Student: One lysine stands out in this site, ringed in the starting complex by both aromatic and aliphatic side chains of the binder. It belongs to the target, a DUF1090 domain-containing protein from Enterobacterales.

The target sequence is: MKKVLISLSVLVTSLTVMSAQAANDTTGCEAKKQEIQQELSMAREQGNKARIAGLEKALRENSEHCTDSGLLKARQEKVAEKQQKVQEREQSLREAQADGRHEKIEKQQRKLDDARDELNRAKAMLAK

The starting minibinder, 63 residues long, is: SIEDILEKYGALPLLYKYDKDGFAASVRETLAEEASPDEVEDEQDLDDLVEGAEDLWEEYFEQ

The predicted pose of the binder on its target:
Amino acid sequence: MKKVLISLSVLVTSLTVMSAQAANDTTGCEAKKQEIQQELSMAREQGNKARIAGLEKALRENSEHCTDSGLLKARQEKVAEKQQKVQEREQSLREAQADGRHEKIEKQQRKLDDARDELNRAKAMLAK
Amino acid sequence: SIEDILEKYGALPLLYKYDKDGFAASVRETLAEEASPDEVEDEQDLDDLVEGAEDLWEEYFEQ
Repeated sequence: MKKVLISLSVLVTSLTVMSAQAANDTTGCEAKKQEIQQELSMAREQGNKARIAGLEKALRENSEHCTDSGLLKARQEKVAEKQQKVQEREQSLREAQADGRHEKIEKQQRKLDDARDELNRAKAMLAK
Repeated sequence: SIEDILEKYGALPLLYKYDKDGFAASVRETLAEEASPDEVEDEQDLDDLVEGAEDLWEEYFEQ
């Protein structure tokens, strides 16, 4: 039975490809502003009207409300959220191992690996 | 496919911004109805995919 590899890593990767291009000498709200501007330029070249509208809203929100301390706090909260998810997946893997069904064990191992990738990405965002 | 569904919701940032619960419910309903059993096997998969769809826009709106 073939499984289509659909994971949160695929979703995050498709958006974070553009996030990686914002990592110059800047950090925090200014780096985020530059990332949004790069994404907006690309969305305009592609004619993606809904994405343009969303990115324009995000740029305005950044200009009016973003602070470096607020952004850091939000990213730290995301790290804590992803740490909790890893712990929950570790427990789910232990339960699957105790049950002894190989399909469940393999699924929970993949879910744990995905959660670890999400946590690592969230930690990396702290420096951006 | 799941990629097609998630591209659709990747085009709806203002729905996410102004009606997060509606965004999440719509994503979940679409996945439950349109994804194959090989792509979505249980509620854990739905929960994770909805969370992933929300994450598409959450980073841009964090402040």

Tutor: That is target K57, touched by binder L14, K17, Y18 and F61. Elsewhere, acidic binder residues in and just before helix 4 face the target's basic K78, K82, K85, R89, K107 and K111. Every structure and binding effect here is computed, not measured.

Student: Does D42->G/D45->V leave binding unchanged?

Tutor: No, predicted binding goes down sharply. In the starting design, binder D42 forms a salt bridge with target K107, and D45 with K107 and K111. Glycine and valine carry no charge, so lost charge pairing is a likely cause, but the variant has no reliable pose to inspect. The starting design remains the incumbent, the best so far.

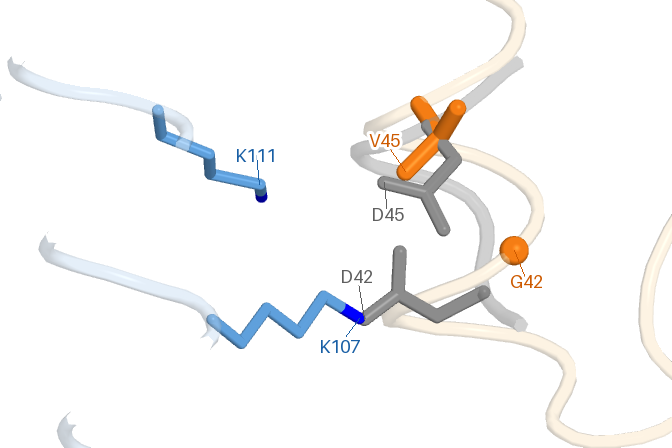
Binder edits D42->G/D45->V are shown near target K107 and K111, with old side chains gray, new ones orange and target residues blue. The close-ups each come from a single predicted structure, whose polar contacts are dashed; only those that persist from model to model count as bonds in the text.

Student: Determine whether binding rises after P13->M/D48->R.

Tutor: No, it is predicted to fall steeply. Binder P13, in helix 2, rests against target A50 and G54, while D48, in helix 4, pairs with target K85, R89 and K111. No dependable pose emerges afterward. An arginine would probably be repelled by that basic cluster, though the proline replacement may also contribute.

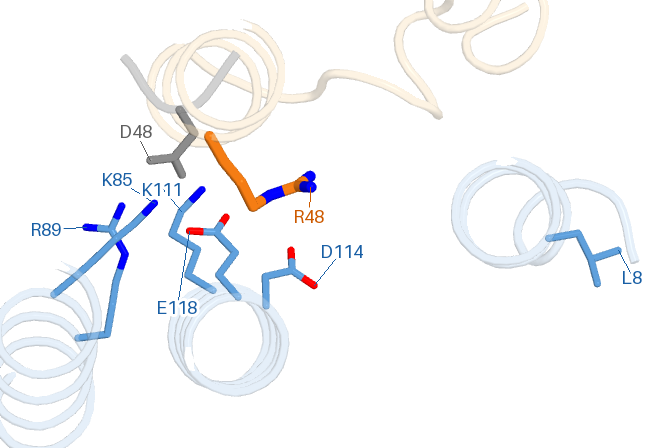
Binder edit D48->R is shown with target residues including K85, R89 and K111.

Student: Should I prioritize E41->Q/D48->P when choosing which binders to make?

Tutor: No, deprioritize it; expected binding is far weaker. The edits remove the charge that pairs binder loop residue E41 with target K107, along with the charge behind D48's salt bridges. Proline may also distort helix 4, since it lacks the amide hydrogen that a helix uses. The variant cannot be placed with confidence, and these explanations cannot be separated.

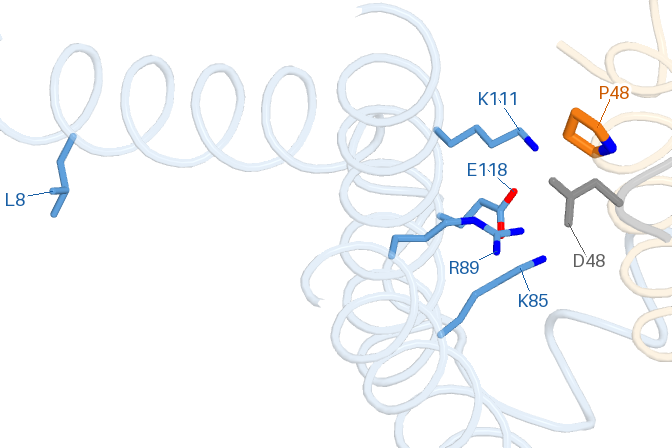
Binder edit D48->P is shown near target K85, R89 and K111.

Student: Suppose G52->H were present. Would this become a poorer binder?

Tutor: No, it is predicted to be about as good as before. Binder position 52, in helix 4, makes no lasting target contact as either glycine or histidine. Binder E59 comes near the like-charged target E35, at no evident cost. The incumbent stays.

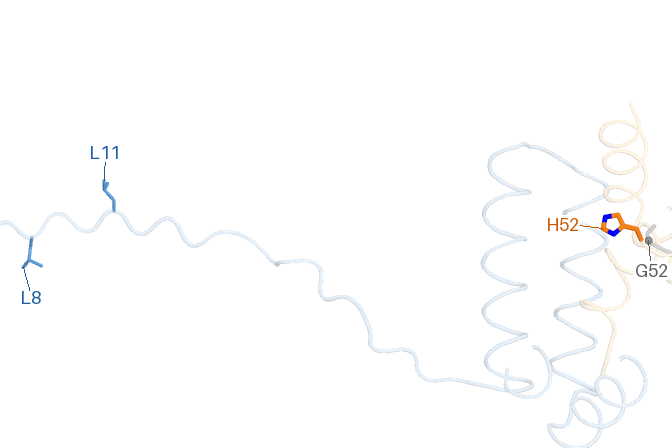
Binder edit G52->H is shown with target L8 and L11.

Student: Is the L49->W variant a poorer binder than the incumbent?

Tutor: No, it is predicted to be better, and it becomes the incumbent. Neither leucine nor tryptophan at this helix 4 position touches the target consistently. Elsewhere, binder E7 gains a salt bridge to target R51, while binder D55 approaches the like-charged target E81. The larger ring might alter the binder's own packing, but the contacts offer no direct explanation.

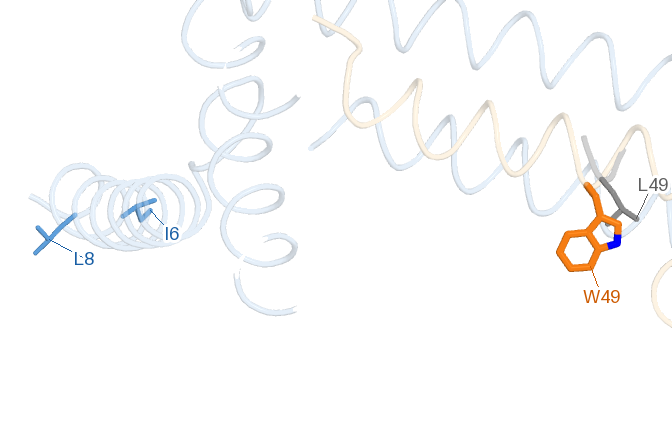
Binder edit L49->W is shown with target I6 and L8.

Student: Does Y18->F/F61->V leave binding unchanged?

Tutor: No, modelled binding goes down a long way. Binder loop residue 18 loses its hydroxyl and its hydrogen bond to target K57. In helix 4, F61 lies against target K57 and A58, whereas valine reaches only K57. The pose shifts, and binder E7, P13 and L14 lose contacts with target R51, G54 and A53, respectively. Either edit could be responsible, and neither is kept.

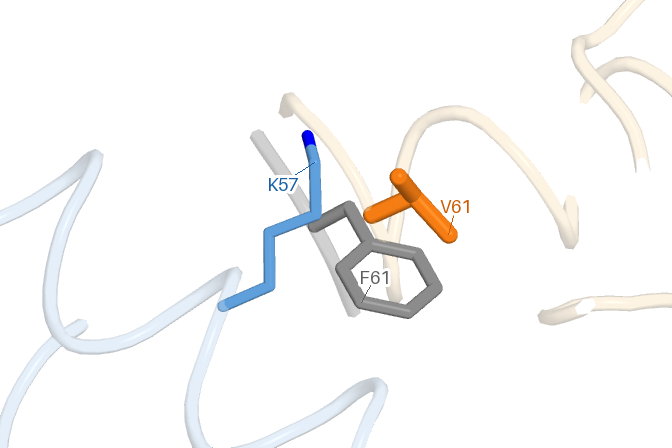
Binder edit F61->V is shown beside target K57, with the old binder laid onto the new pose.

Student: Determine whether binding rises after D45->Q/F61->R.

Tutor: No, the prediction is a large fall. Glutamine cannot reproduce binder D45's salt bridges to target K107 and K111, and arginine puts a positive charge where the F61 ring meets target K57 and A58. Both seem poor matches, although there is no trustworthy pose to confirm either.

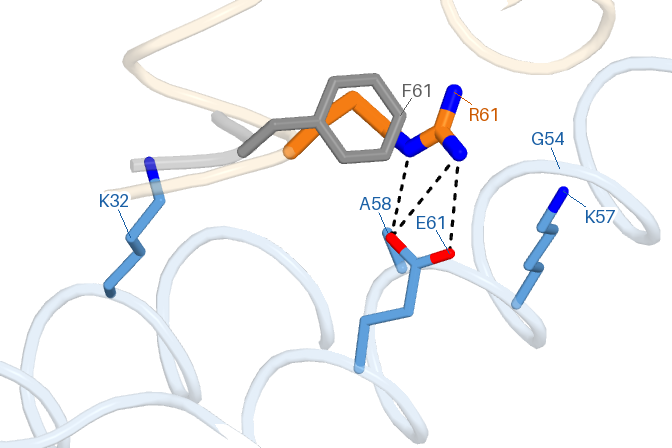
Binder edit F61->R is shown with target K32, G54, K57, A58 and E61.

Student: Should I prioritize A11->L/Y16->A?

Tutor: Yes, prioritize it; predicted binding rises, and both edits join W49 in the incumbent. Both lie in helix 2. Position 11 has no stable target contact before or after. Y16 has none either, but A16 sits against target A53 and its backbone hydrogen-bonds to K57.

The pose shifts: binder E3 pairs with target R51 and binder L12 meets target A50 and R51, while binder P13 and L14 give up some packing. A smaller residue at 16 may let the helix settle closer, but this trial does not isolate it.

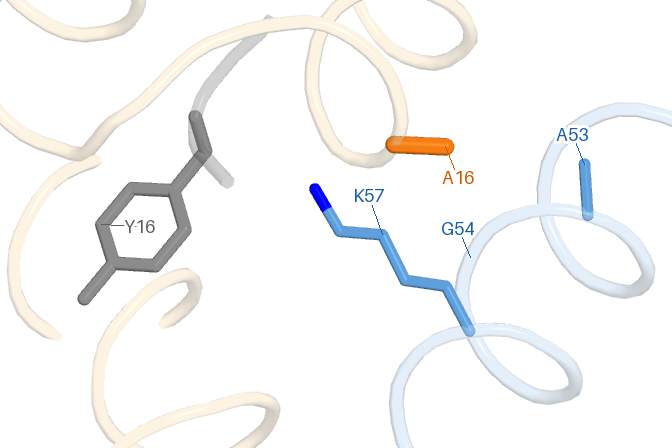
Binder edit Y16->A is shown with target A53, G54 and K57, with the old binder laid onto the new pose.

Student: Suppose D48->Y were present. Would binding become poorer?

Tutor: Yes, it is predicted to be poorer, so D48 stays. The aspartate's salt bridges to target K85, R89 and K111 give way to a tyrosine that only grazes target D114. Binder E51 picks up target R89 but lets go of K82. As a lone edit, this is direct support for position 48 mattering, probably through its negative charge, which arginine and proline also lack.

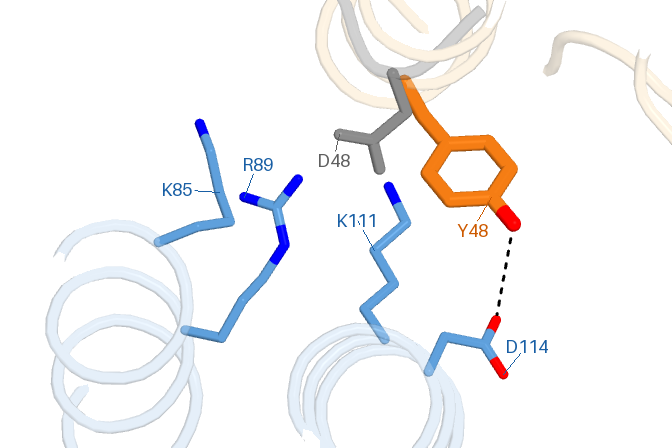
Binder edit D48->Y is shown with target K85, R89, K111 and D114.

Student: Is the E62->G/Q63->A variant a poorer binder than the incumbent?

Tutor: No, it is computed to be about equivalent, and the incumbent stands. In the binder's tail, position 62 hydrogen-bonds to target K32 through its backbone, which glycine can do too. Position 63 trades contacts with target E61, H65 and C66 for packing against L71. These terminal side chains appear to matter little.

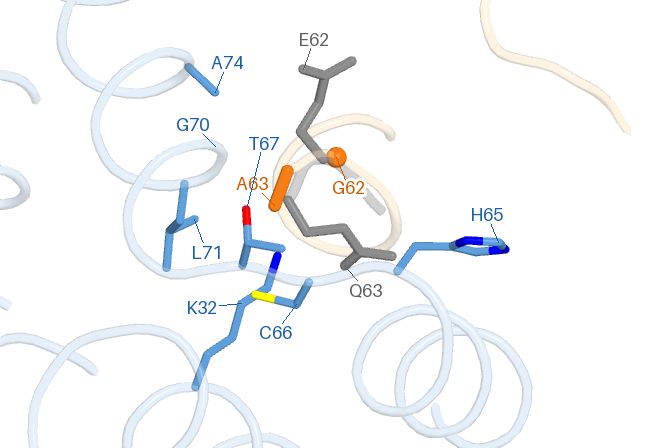
Binder edits E62->G/Q63->A are shown with target residues including K32, H65, C66 and L71.

Student: Does E7->Q leave binding unchanged?

Tutor: Yes, predicted binding is essentially unchanged. Binder E7, in helix 1, has a hydrogen bond to target N48 and a salt bridge to R51. Glutamine's neutral amide keeps only the hydrogen bond, which suggests that this salt bridge adds little. The edit is not carried forward.

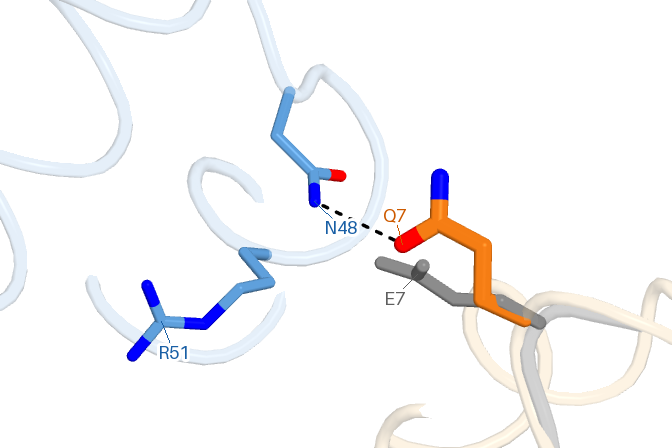
Binder edit E7->Q is shown with target N48 and R51.

Student: Determine whether binding rises after E3->R/L15->F.

Tutor: No, it stays about flat in the prediction, so the incumbent holds. In helix 1, binder E3's salt bridge to target R51 becomes a meeting of like charges. In helix 2, L15 has no persistent contact, and phenylalanine just brushes target G54 and K57. Other contacts come and go, including a new backbone hydrogen bond from binder Y18 to target K57. The effects may be small, or they may cancel.

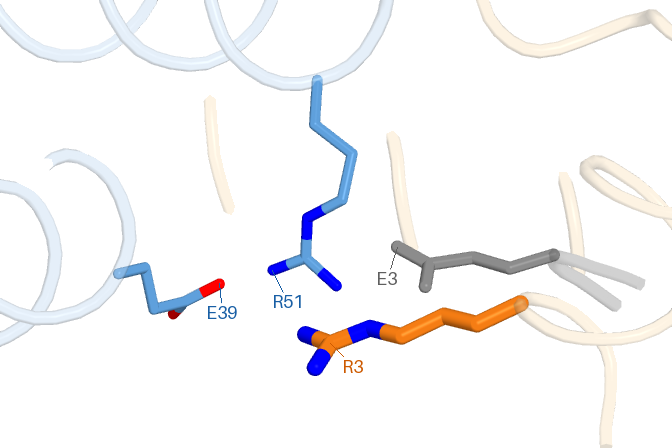
Binder edit E3->R is shown with target E39 and R51.

Student: Should I prioritize E58->D/F61->A?

Tutor: No, deprioritize it; modelled binding falls. At binder position 58, aspartate preserves the salt bridge to target K78. Alanine at 61, however, loses the ring's packing against target K57 and A58, and binder A16, E62 and Q63 lose contacts as well. The missing ring is the likelier cause, though the edits come together.

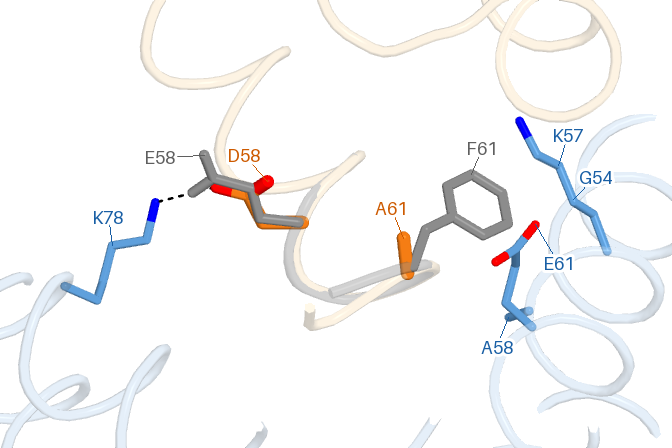
Binder edits E58->D/F61->A are shown with target residues including K57, A58 and K78.

Student: Suppose E58->D/Y60->L were present. Would this become a poorer binder?

Tutor: No, a better one by prediction, and both helix 4 edits enter the incumbent. Binder D58 keeps the salt bridge to target K78, also packs against it, and avoids the glutamate's closeness to target E81. Binder Y60 lies across target G54, L55 and A58; leucine retains A58 and makes a backbone hydrogen bond to K32. The pose shifts, and target K57 now bonds to the backbone of binder L15 and Y18 instead of A16.

The previous trial shares E58->D, so the accompanying edit evidently matters, but neither edit here earns the credit alone.

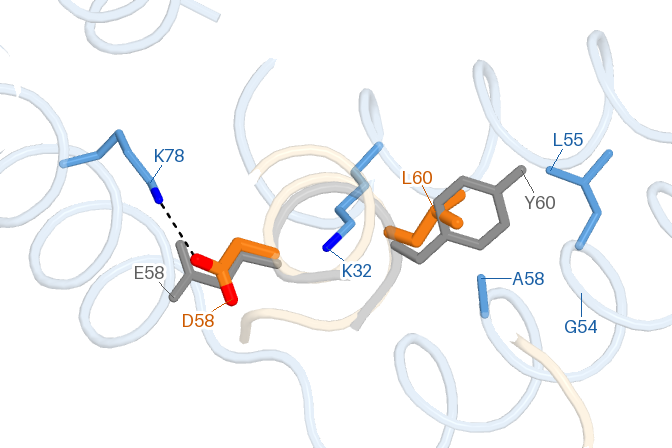
Binder edits E58->D/Y60->L are shown with target K32, G54, L55, A58 and K78.

Student: Is the L15->E variant a poorer binder than the incumbent?

Tutor: Yes, it is predicted to be far poorer, so L15 stays. Its backbone hydrogen-bonds to target K57, whereas glutamate holds no steady contact. The binder moves, taking its E3 away from target R51 and its L12 away from A50 and R51. Glutamate has the same backbone atoms, so the effect is probably indirect: a hydrophobic side chain may help position helix 2. That would fit the earlier tolerance of phenylalanine.

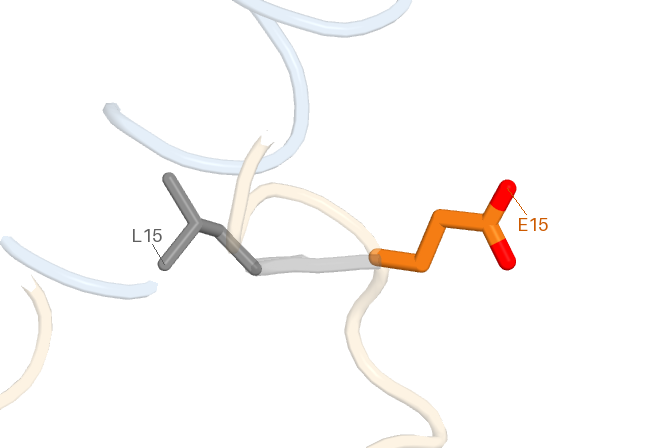
Binder edit L15->E is shown with the old binder laid onto the new pose and no target residue near enough to draw.

Student: Does E62->A/Q63->A leave binding unchanged?

Tutor: Yes, computed binding is about the same, and the incumbent remains. Binder A62 keeps the backbone hydrogen bond to target K32 but no longer touches A74. Binder A63 still meets target C66 while losing H65 and T67. Again the tail seems tolerant of smaller side chains.

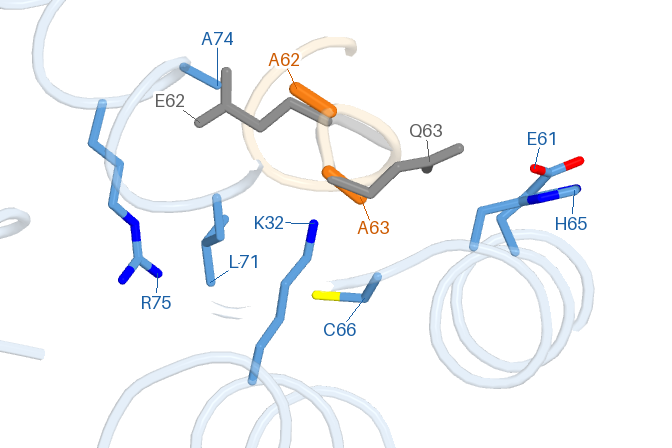
Binder edits E62->A/Q63->A are shown with target residues including K32, H65, C66 and A74.

Student: Determine whether binding rises after Y18->L/Q63->A.

Tutor: No, it is expected to stay level, and neither edit is adopted. In this incumbent, binder residue 18 bonds to target K57 through its backbone, and leucine does likewise. Binder A63 stays against target H65 and C66, losing the hydrogen bond to T67. The tyrosine looks dispensable here, which points toward F61->V in the earlier Y18->F/F61->V trial, although that involves a different incumbent.

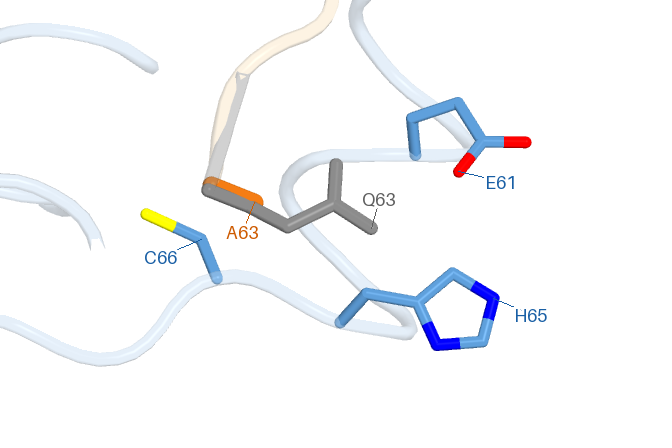
Binder edit Q63->A is shown with target E61, H65 and C66.

Student: Should I prioritize E7->F/D58->Y?

Tutor: No, deprioritize it; predicted binding falls. Binder E7 only skims target N48, and phenylalanine makes no regular contact. Tyrosine at 58 lies against target A74 and K78 and hydrogen-bonds to the A74 backbone, but the K78 salt bridge is gone. Binder L12 and E62 also lose packing against target R51 and A74, respectively. The new contacts may not repay the lost charge pair, though E7->F could share the blame.

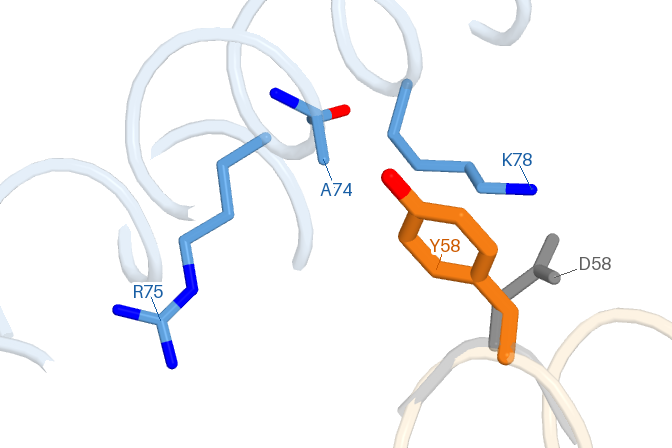
Binder edit D58->Y is shown with target A74, R75 and K78.

Student: Which design comes out best overall?

Tutor: The incumbent carrying A11->L/Y16->A/L49->W/E58->D/Y60->L. It is predicted to bind far better than the start, and its interface is modelled with confidence.

Its sequence is: SIEDILEKYGLLPLLAKYDKDGFAASVRETLAEEASPDEVEDEQDLDDWVEGAEDLWDELFEQ

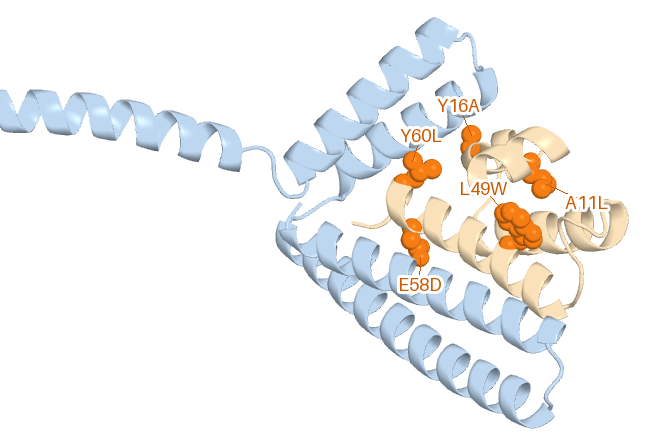
The whole final complex is shown with the target pale blue, the binder pale orange and side chains that differ from the start as orange spheres.

Student: What does this target want from a binder?

Tutor: The predictions favor an acidic face, made of binder E41, D42, D45, D48, E51, D55 and D58, along the target's basic stretch from K78 to K111. The evidence is cleanest for D48, while E51 and D55 are supported by contacts alone.

Around target A50 to A58, they favor the aromatic ring of binder F61, a hydrophobic residue at binder 15, and a closely seated helix 2, with binder L12, P13 and A16 packing and nearby backbone groups bonding to target K57. Binder L11 with A16, and D58 with L60, are favored as pairs, and W49 helps for no clear reason. Binder positions 3, 7, 18, 52, 62 and 63 tolerate at least some replacements.

The predictions argue against stripping or reversing the acidic face's charge, especially at 48, putting proline there, shrinking or charging residue 61, and placing an acid at 15.